# A nanobody against the loop surface of a Flavobacteriaceae MutT

The surface this nanobody covers is made mostly of loops, with a little helix and strand alongside, and it mixes exposed aromatic rings, leucines and glutamates. It belongs to MutT, a NUDIX-family 8-oxo-dGTP pyrophosphatase from Flavobacteriaceae. Every structure and effect described here is computed by modelling the interface, and none is measured.

Target sequence: MKTLHIASVAIINPNKELLLVCKKNSEFYQLTGGKMQNGENDIETIIREAKEEIGLEIQPHQLTFLGSHQTKAVNEHNTMVHGYVYWLHLPYFFEPVIANEIDKFVWMNKNNYQEYSWAHLAKELVQPKWLSL

Starting nanobody: QVQLVESGGGLVQAGGSLRLSCTASGRISDTYAMAWFRQAPGKEREFLATVIWSTGKSYYMDSVKGRFTISRDKGKNTVYLQMDSLKPEDTAVYYCTAFHRGRLVPEYWGQGTQVTVSS

Predicted complex (target, then binder):
């Protein structure tokens, strides 16, 4: 059993829709983010991953801590995830420029979110808080 | 470097229509988006709609979806806001902006054009 420490961002547009992304060869939609690298803290990880995955330049003060959570990874065998998640509320509509390992994205709303398979961290920690917005 | 000038504001009765224009003084890069904001007296500036400069794809706040249409004409360096079914609460100064799509802060702002909707 191994534990991955990841940092992720729950990105909310002005209509309160939540951005989730899906990696190539996966059916699970997840938050933008990834593994902490080489002395990075959680905010530094989010800034790097957001630029790499969706072409978004985030400043640290734009992030507000949402919470932390431990759960099973959806894409890796015998692996736990310890996630550190932040909110980012966008001041206008942003069109993701998906890149890296990301194949597609969706803006989740209250009418469509049940049509998709959510990664455990997103479903267990973020979805209930997002639905109460 | 780039200046944005809004026009087309004025007085209109409720239920009426107006078309705002915003012309840029210089070339807008394909990496940019254009947006409309408004500010009513005593209120914070409110985002309304965005158009992606390269593709023309548009996004709207739910509060104006179906009534307002954003569009652009690259040849004229102009973005438009068609406002239909206007209500007194749409009374505000309307601003156009330009920003790089990967950044969260508008780079350029117009001076604004007043829209007044009478009951």
């Amino acid at each position: 059993m191994k534990t991955l420490h990841i940092a992720s961002v729950a990105i909310i547009n002005p209509n309160k829709e939540l951005l989730l992304v899906c990696k190539k060869n996966s059916e699970f939609y997840q938050l933008t983010g990834g593994k902490m690298q080489n002395g990075e803290n959680d905010i530094e990880t989010i800034i790097r991953e957001a630029k790499e995955e969706i072409g978004l330049e985030i400043q640290p003060h734009q992030l507000t801590f949402l919470g932390s959570h431990q759960t099973k990874a959806v894409n890796e065998h015998n692996t736990m995830v310890h996630g550190y998640v932040y909110w980012l509320h966008l001041p206008y509509f942003f069109e993701p420029v998906i890149a890296n390992e990301i194949d597609k994205f969706v803006w989740m709303n209250k009418n469509n979110y049940q049509e998709y398979s959510w990664a455990h961290l997103a479903k267990e920690l973020v979805q209930p808080k997002w639905l109460s917005l | 470097q780039v200046q944005l000038v809004e026009s087309g504001g004025g007085l209109v009765q409720a239920g009426g229509s107006l078309r705002l224009s915003c012309t840029a003084s210089g070339r807008i890069s394909d990496t940019y988006a254009m947006a409309w904001f408004r500010q009513a007296p005593g209120k914070e500036r409110e985002f309304l709609a965005t158009v992606i400069w390269s593709t023309g794809k548009s996004y709207y706040m739910d509060s104006v979806k179906g009534r307002f249409t954003i569009s652009r004409d690259k040849g004229k360096n102009t973005v438009y806001l068609q406002m239909d079914s206007l209500k007194p609460e749409d009374t505000a100064v309307y601003y156009c902006t330009a920003f790089h799509r990967g950044r969260l802060v508008p780079e350029y702002w117009g001076q604004g054009t007043q829209v007044t909707v009478s009951s």

Numbering runs sequentially along each chain and follows no antibody scheme.

The middle of the site is the target loop from Leu90 to Val97. In the starting model, the binder's framework lies against target Pro14, Asn15, Tyr92 and Phe93, while CDR2 meets target Phe93 and Glu95. CDR3 reaches target Tyr92, Glu57 and a patch formed by Leu56, Gln62, Leu88 and Leu90. Each mutant is compared with its parent, the best design up to that point.

## 1. Arg101Lys

The Arg101Lys substitution is predicted to enhance affinity for the target. This CDR3 position is peripheral: the arginine grazes target Phe94, and the lysine grazes target Val97. Elsewhere, binder Thr50 gains a hydrogen bond to the backbone of target Phe93, while the backbone of binder Leu104 loses one to target Tyr92. With the charge conserved and so little direct contact, the benefit may come from a small resettling of the binder. This mutant becomes the parent.

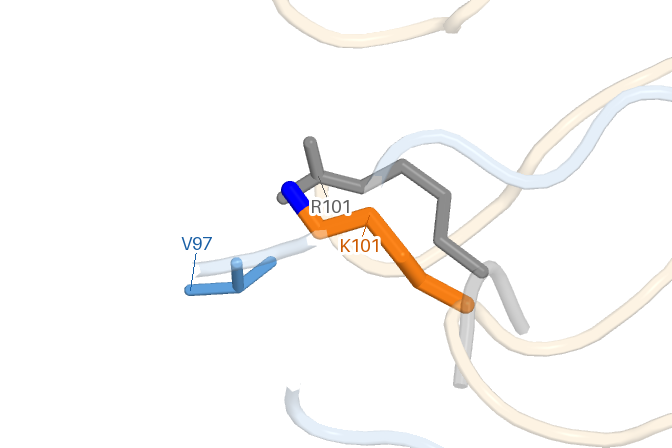
Arg101Lys near target Val97, with the old side chain in gray, the new one in orange and target residues in blue. In every panel, a dashed line is a polar contact in that particular model; the description keeps to bonds found in a majority of the models.

## 2. Lys57Arg + Leu104Met

Predicted affinity following Lys57Arg + Leu104Met turns out lower. In CDR2, arginine keeps the salt bridge that lysine makes with target Glu95. In CDR3, methionine retains the leucine's contacts with target Gln62, Leu88, Leu90 and Pro91, but exchanges Leu56 for Ile58. An unbranched chain may fill this patch less snugly, although this mutant alone cannot separate the two changes. The parent stays.

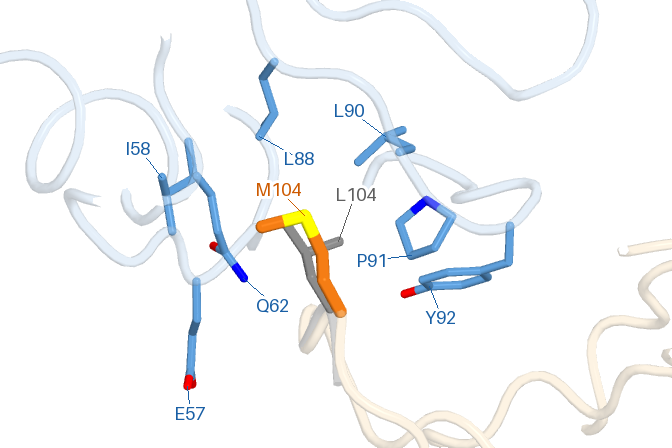
Leu104Met among target Glu57, Ile58, Gln62, Leu88, Leu90, Pro91 and Tyr92.

## 3. Phe99His

With Phe99His applied, binding to the target is predicted to be greatly reduced. The CDR3 phenylalanine rests against target Pro91 and Tyr92, a natural setting for a nonpolar ring. Histidine is smaller and more polar, and may cover that surface less well in this parent. The mutant cannot be placed reliably on the target, so that remains an inference, and Phe99 is kept.

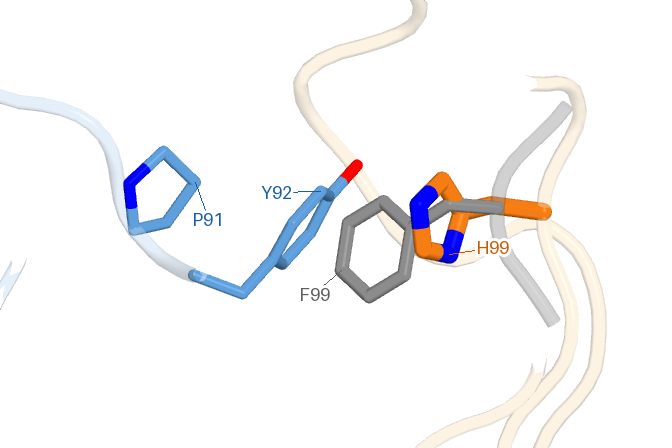
Phe99His beside target Pro91 and Tyr92.

## 4. Ile52Val + Lys57Tyr

Ile52Val + Lys57Tyr is expected to weaken the complex considerably. Both CDR2 residues address target Glu95 in the parent, the isoleucine by contact and the lysine by a salt bridge. Valine has less reach, and tyrosine has no positive charge to offer the carboxylate. Either could matter, but the model settles on no dependable arrangement, and both are dropped.

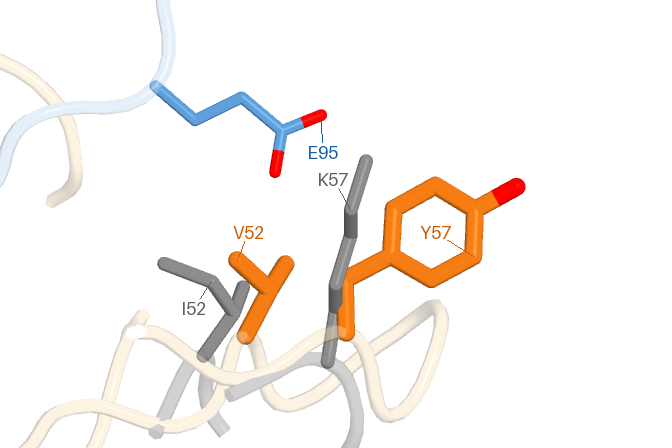
Ile52Val and Lys57Tyr around target Glu95.

## 5. Ala33Leu

The Ala33Leu substitution sharply reduces predicted affinity. Alanine at this CDR1 position already touches target Tyr92, and leucine touches the same residue without finding a new partner. The hydrogen bond from binder Thr50 to target Phe93 disappears. I would infer that there is little spare room here and that the added bulk displaces its neighbours. Alanine stays.

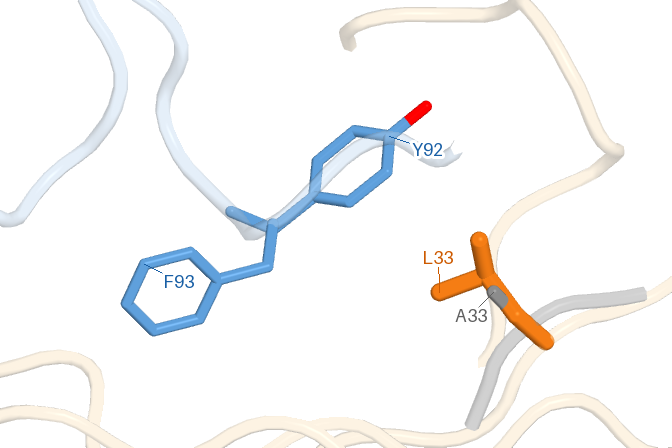
Ala33Leu next to target Tyr92 and Phe93.

## 6. Leu104Met

Computed affinity following Leu104Met alone comes out much lower. In the parent, the leucine sits among target Leu56, Gln62, Leu88, Leu90 and Pro91; with methionine, no trustworthy binding mode emerges. This suggests that methionine is enough to account for the loss in mutant 2, where Arg57 may even have softened it. A compact, branched side chain seems to suit the patch better than a flexible one, and the parent is unchanged.

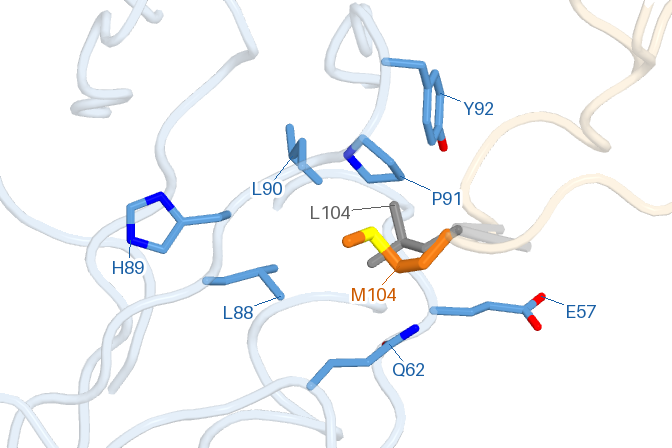
Leu104Met with target Glu57, Gln62, Leu88, His89, Leu90, Pro91 and Tyr92.

## 7. Val105Ile

With Val105Ile applied, modelled binding is essentially maintained. Valine and isoleucine each only brush target Gln62, so the extra carbon on this CDR3 side chain probably has little to bury itself against. With no clear gain, the parent keeps its valine.

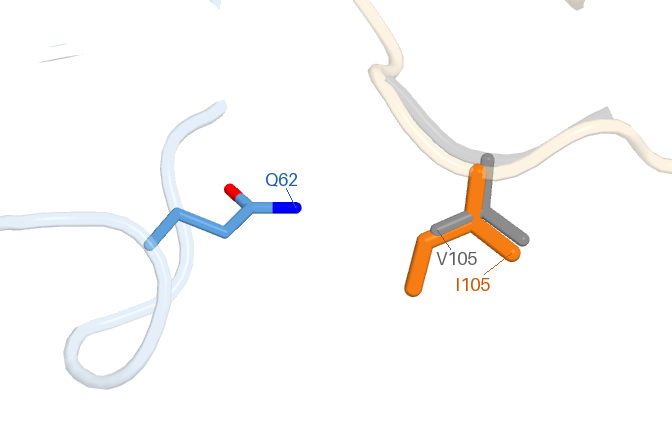
Val105Ile near target Gln62.

## 8. Ile52Phe

Ile52Phe is expected to leave the complex much weaker. The ring keeps the isoleucine's contact with target Glu95 and adds target Phe94, and the backbone of binder Leu104 regains its hydrogen bond to target Tyr92. However, binder Thr50 loses its hydrogen bond to target Phe93, and binder Tyr59 loses its own to target Glu95. In this parent, the larger ring apparently fits at the expense of its CDR2 neighbours. It is not carried forward.

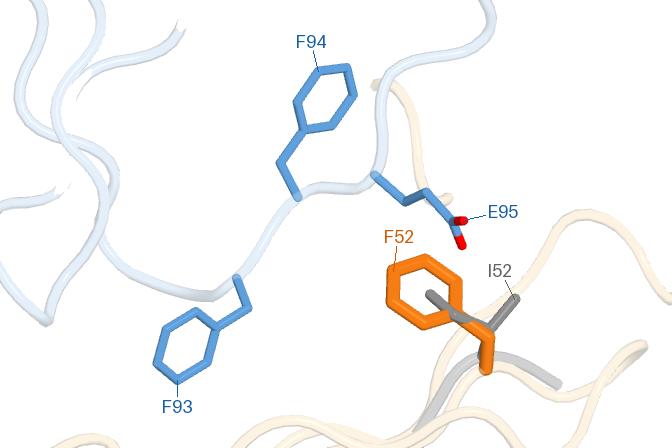
Ile52Phe alongside target Phe93, Phe94 and Glu95.

## 9. Leu104Tyr

The Leu104Tyr substitution is predicted to reduce affinity substantially. Tyrosine donates or accepts a hydrogen bond at target Gln62 and picks up contact with Tyr92, but gives up the leucine's contact with Leu88. Binder Thr50 also loses its bond to target Phe93. A flat ring with a polar tip presumably matches this largely aliphatic patch poorly, even with the new hydrogen bond. Leucine is retained.

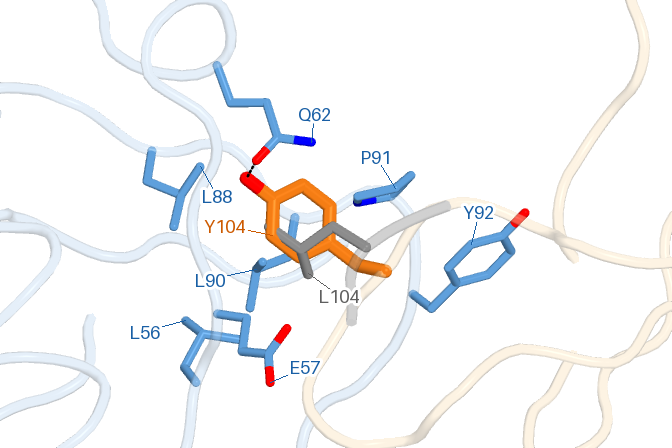
Leu104Tyr among target Leu56, Glu57, Gln62, Leu88, Leu90, Pro91 and Tyr92.

## 10. Tyr59Met + Phe99Met

Predicted affinity following Tyr59Met + Phe99Met falls steeply. In the parent, Tyr59 of CDR2 lies against target Phe93 and hydrogen-bonds to Glu95, while binder Phe99 covers target Pro91 and Tyr92. Methionine is hydrophobic, but replaces neither the flat rings nor the hydroxyl. The mutant's placement is too uncertain to show which loss matters more, and neither substitution is kept.

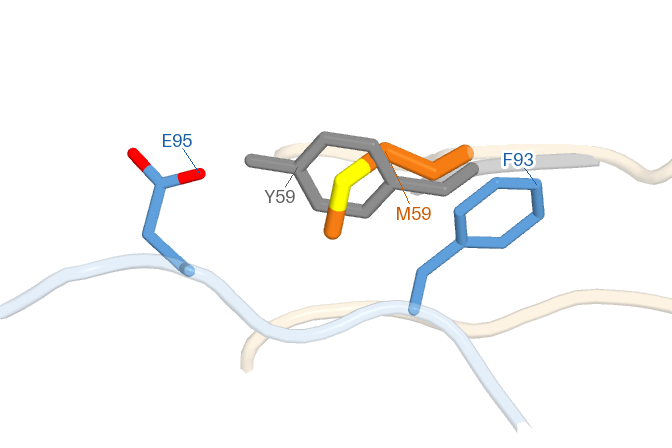
Tyr59Met beside target Phe93 and Glu95.

## 11. Thr50Lys + Gly102Tyr

With Thr50Lys + Gly102Tyr applied, binding is expected to be far weaker. The parent's Thr50 touches target Phe93 and hydrogen-bonds to its backbone, and its Gly102 makes a main-chain hydrogen bond with target Glu57. A long, charged lysine may be awkward where threonine fits, and tyrosine adds considerable bulk to CDR3. No reliable complex is obtained, so the cause cannot be assigned. The parent stands.

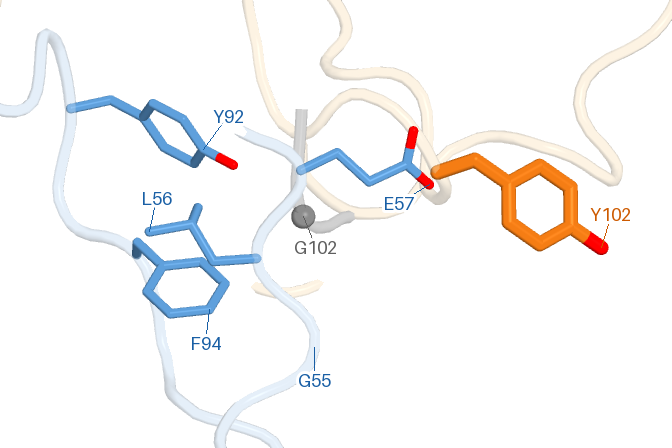
Gly102Tyr, with the mutant laid onto the parent's pose, near target Gly55, Leu56, Glu57, Tyr92 and Phe94.

## 12. Thr50Ile

Thr50Ile is expected to weaken the complex markedly. Isoleucine keeps threonine's branching, but is larger and lacks the hydroxyl that can bond to the backbone of target Phe93. The model cannot dock this mutant with confidence, so size and polarity both remain possible explanations. Thr50 stays.

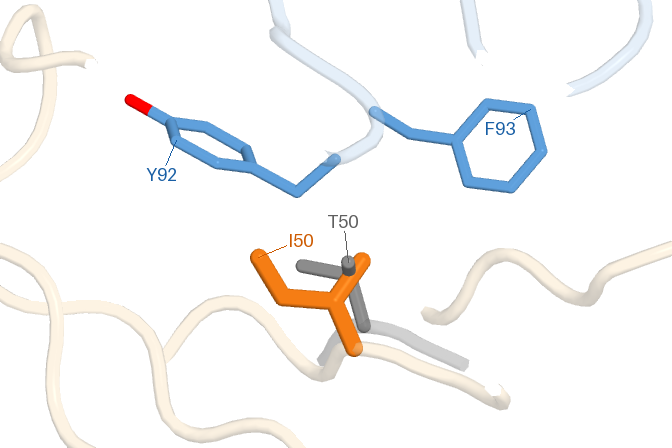
Thr50Ile next to target Tyr92 and Phe93.

## 13. Phe99His + Gly102Arg

The Phe99His + Gly102Arg pair greatly enhances predicted affinity. His99 keeps contact with target Tyr92 but not Pro91. Arg102 preserves the glycine's main-chain bond with target Glu57 and adds contact with both Gly55 and Glu57. Further along CDR3, the backbones of Leu104 and Val105 now hydrogen-bond to target Tyr92, and Pro106 settles against it. Binder Thr50 loses its bond to target Phe93, so that bond is evidently not essential.

Because His99 alone fares badly in mutant 3, Arg102 is what makes the difference between these two mutants, perhaps by seating CDR3 more closely. Whether it needs the histidine is untested. Both substitutions enter the new parent.

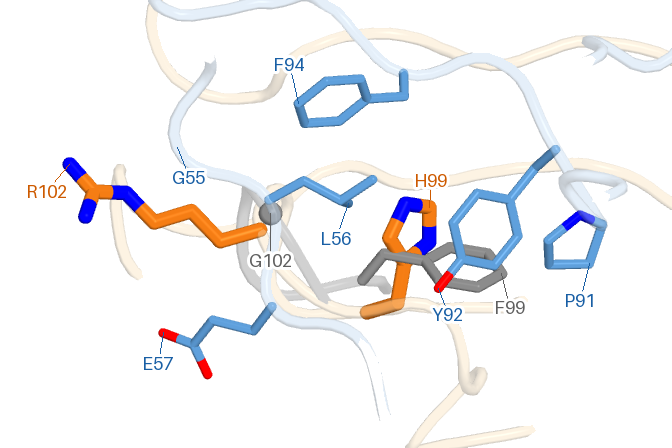
Gly102Arg and Phe99His with target Gly55, Leu56, Glu57, Pro91, Tyr92 and Phe94.

## 14. Arg102Thr + Leu104Trp

Modelled affinity following Arg102Thr + Leu104Trp turns out far lower. Threonine is probably too short to reproduce the arginine's contacts with target Gly55 and Glu57. Tryptophan puts a still larger ring into the leucine-rich target patch where tyrosine has already fared poorly. Both explanations are plausible, but there is no credible pose to distinguish them, and the pair is dropped.

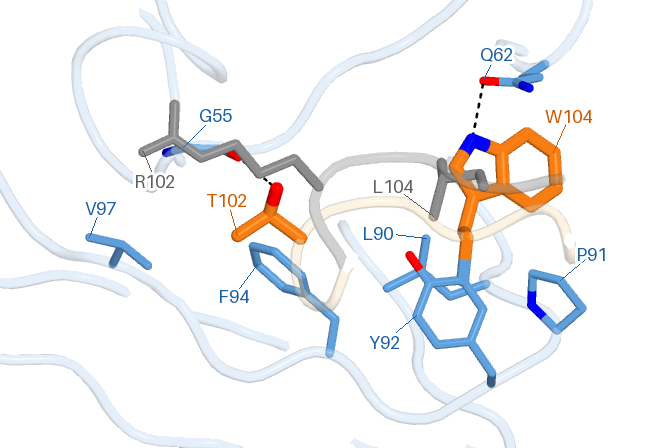
Leu104Trp and Arg102Thr with target Gly55, Gln62, Leu90, Pro91, Tyr92, Phe94 and Val97.

## 15. Ile52Phe + Lys57Arg

With Ile52Phe + Lys57Arg applied, predicted binding is enhanced. In this parent, Ile52 only skims target Glu95, whereas phenylalanine lies against both Phe94 and Glu95. Arg57 maintains the salt bridge to target Glu95, and binder Thr50 recovers its contact and hydrogen bond with target Phe93.

The same phenylalanine is costly in mutant 8, but here binder Tyr59 keeps its bond to target Glu95. The altered CDR3, the accompanying arginine or both may help accommodate the ring. The pair is carried forward, with neither substitution credited alone.

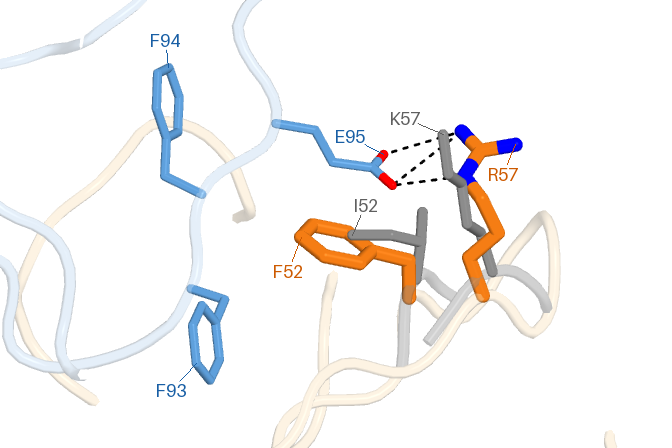
Ile52Phe and Lys57Arg beside target Phe93, Phe94 and Glu95.

## 16. His99Phe + Arg102Gly

His99Phe + Arg102Gly is expected to weaken the complex greatly. Phenylalanine touches target Tyr92 as histidine does. Glycine keeps the main-chain bond with target Glu57, but loses the arginine's contact with Gly55 and its hydrogen bond to that residue's backbone. Binder Thr50 lets go of target Phe93, although binder Met61 gains contact with it. This reversion suggests that the CDR2 changes pay off only with the altered CDR3, and the parent is retained.

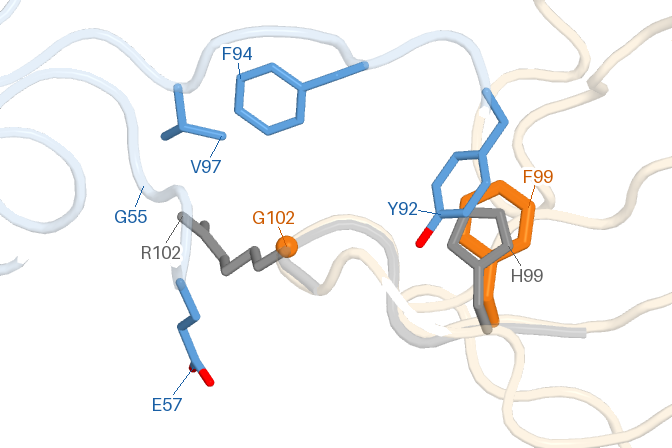
Arg102Gly and His99Phe with target Gly55, Glu57, Tyr92, Phe94 and Val97.

## What this target wants from a binder

The best design is mutant 15, carrying Ile52Phe + Lys57Arg + Phe99His + Arg101Lys + Gly102Arg. Its interface is modelled with confidence, and it is predicted to bind far better than the starting nanobody.

Final nanobody: QVQLVESGGGLVQAGGSLRLSCTASGRISDTYAMAWFRQAPGKEREFLATVFWSTGRSYYMDSVKGRFTISRDKGKNTVYLQMDSLKPEDTAVYYCTAHHKRRLVPEYWGQGTQVTVSS

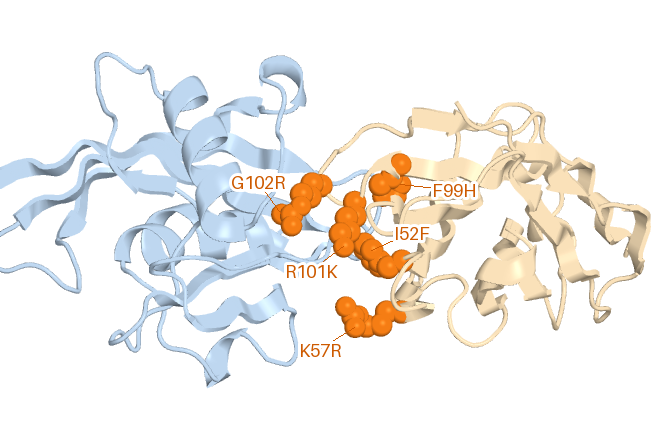
The whole final complex, with the target in pale blue, the binder in pale orange and the side chains that differ from the start as orange spheres.

The predictions favor a CDR3 wrapped closely around target Tyr92, using His99, Pro106 and the backbones of Arg103 and Val105. At binder position 102 they favor arginine, which reaches target Gly55, in combination with His99, while Arg103 forms a salt bridge to target Glu57. Position 104 does best with leucine against the target's leucine-rich patch. At the periphery, lysine is preferred to arginine at 101, and valine and isoleucine are about equal at 105.

Along target Phe93 to Glu95, the favored CDR2 offers a small hydroxyl side chain at 50, a positive charge at 57 and a tyrosine at 59, although the last two are only removed alongside other changes. Phenylalanine at 52 is favored only in the company of Arg57 and the altered CDR3. Framework residues Phe47, Tyr60, Met61 and Asp62 cover target Pro14 and Asn15 in both the starting and final models, but their preferences are untested.

The predictions argue against leucine's bulk at binder position 33, isoleucine at 50, and methionine or tyrosine at 104. They also argue against introducing His99 or Phe52 in isolation, since each is predicted to weaken binding alone and yet belongs to the best combination.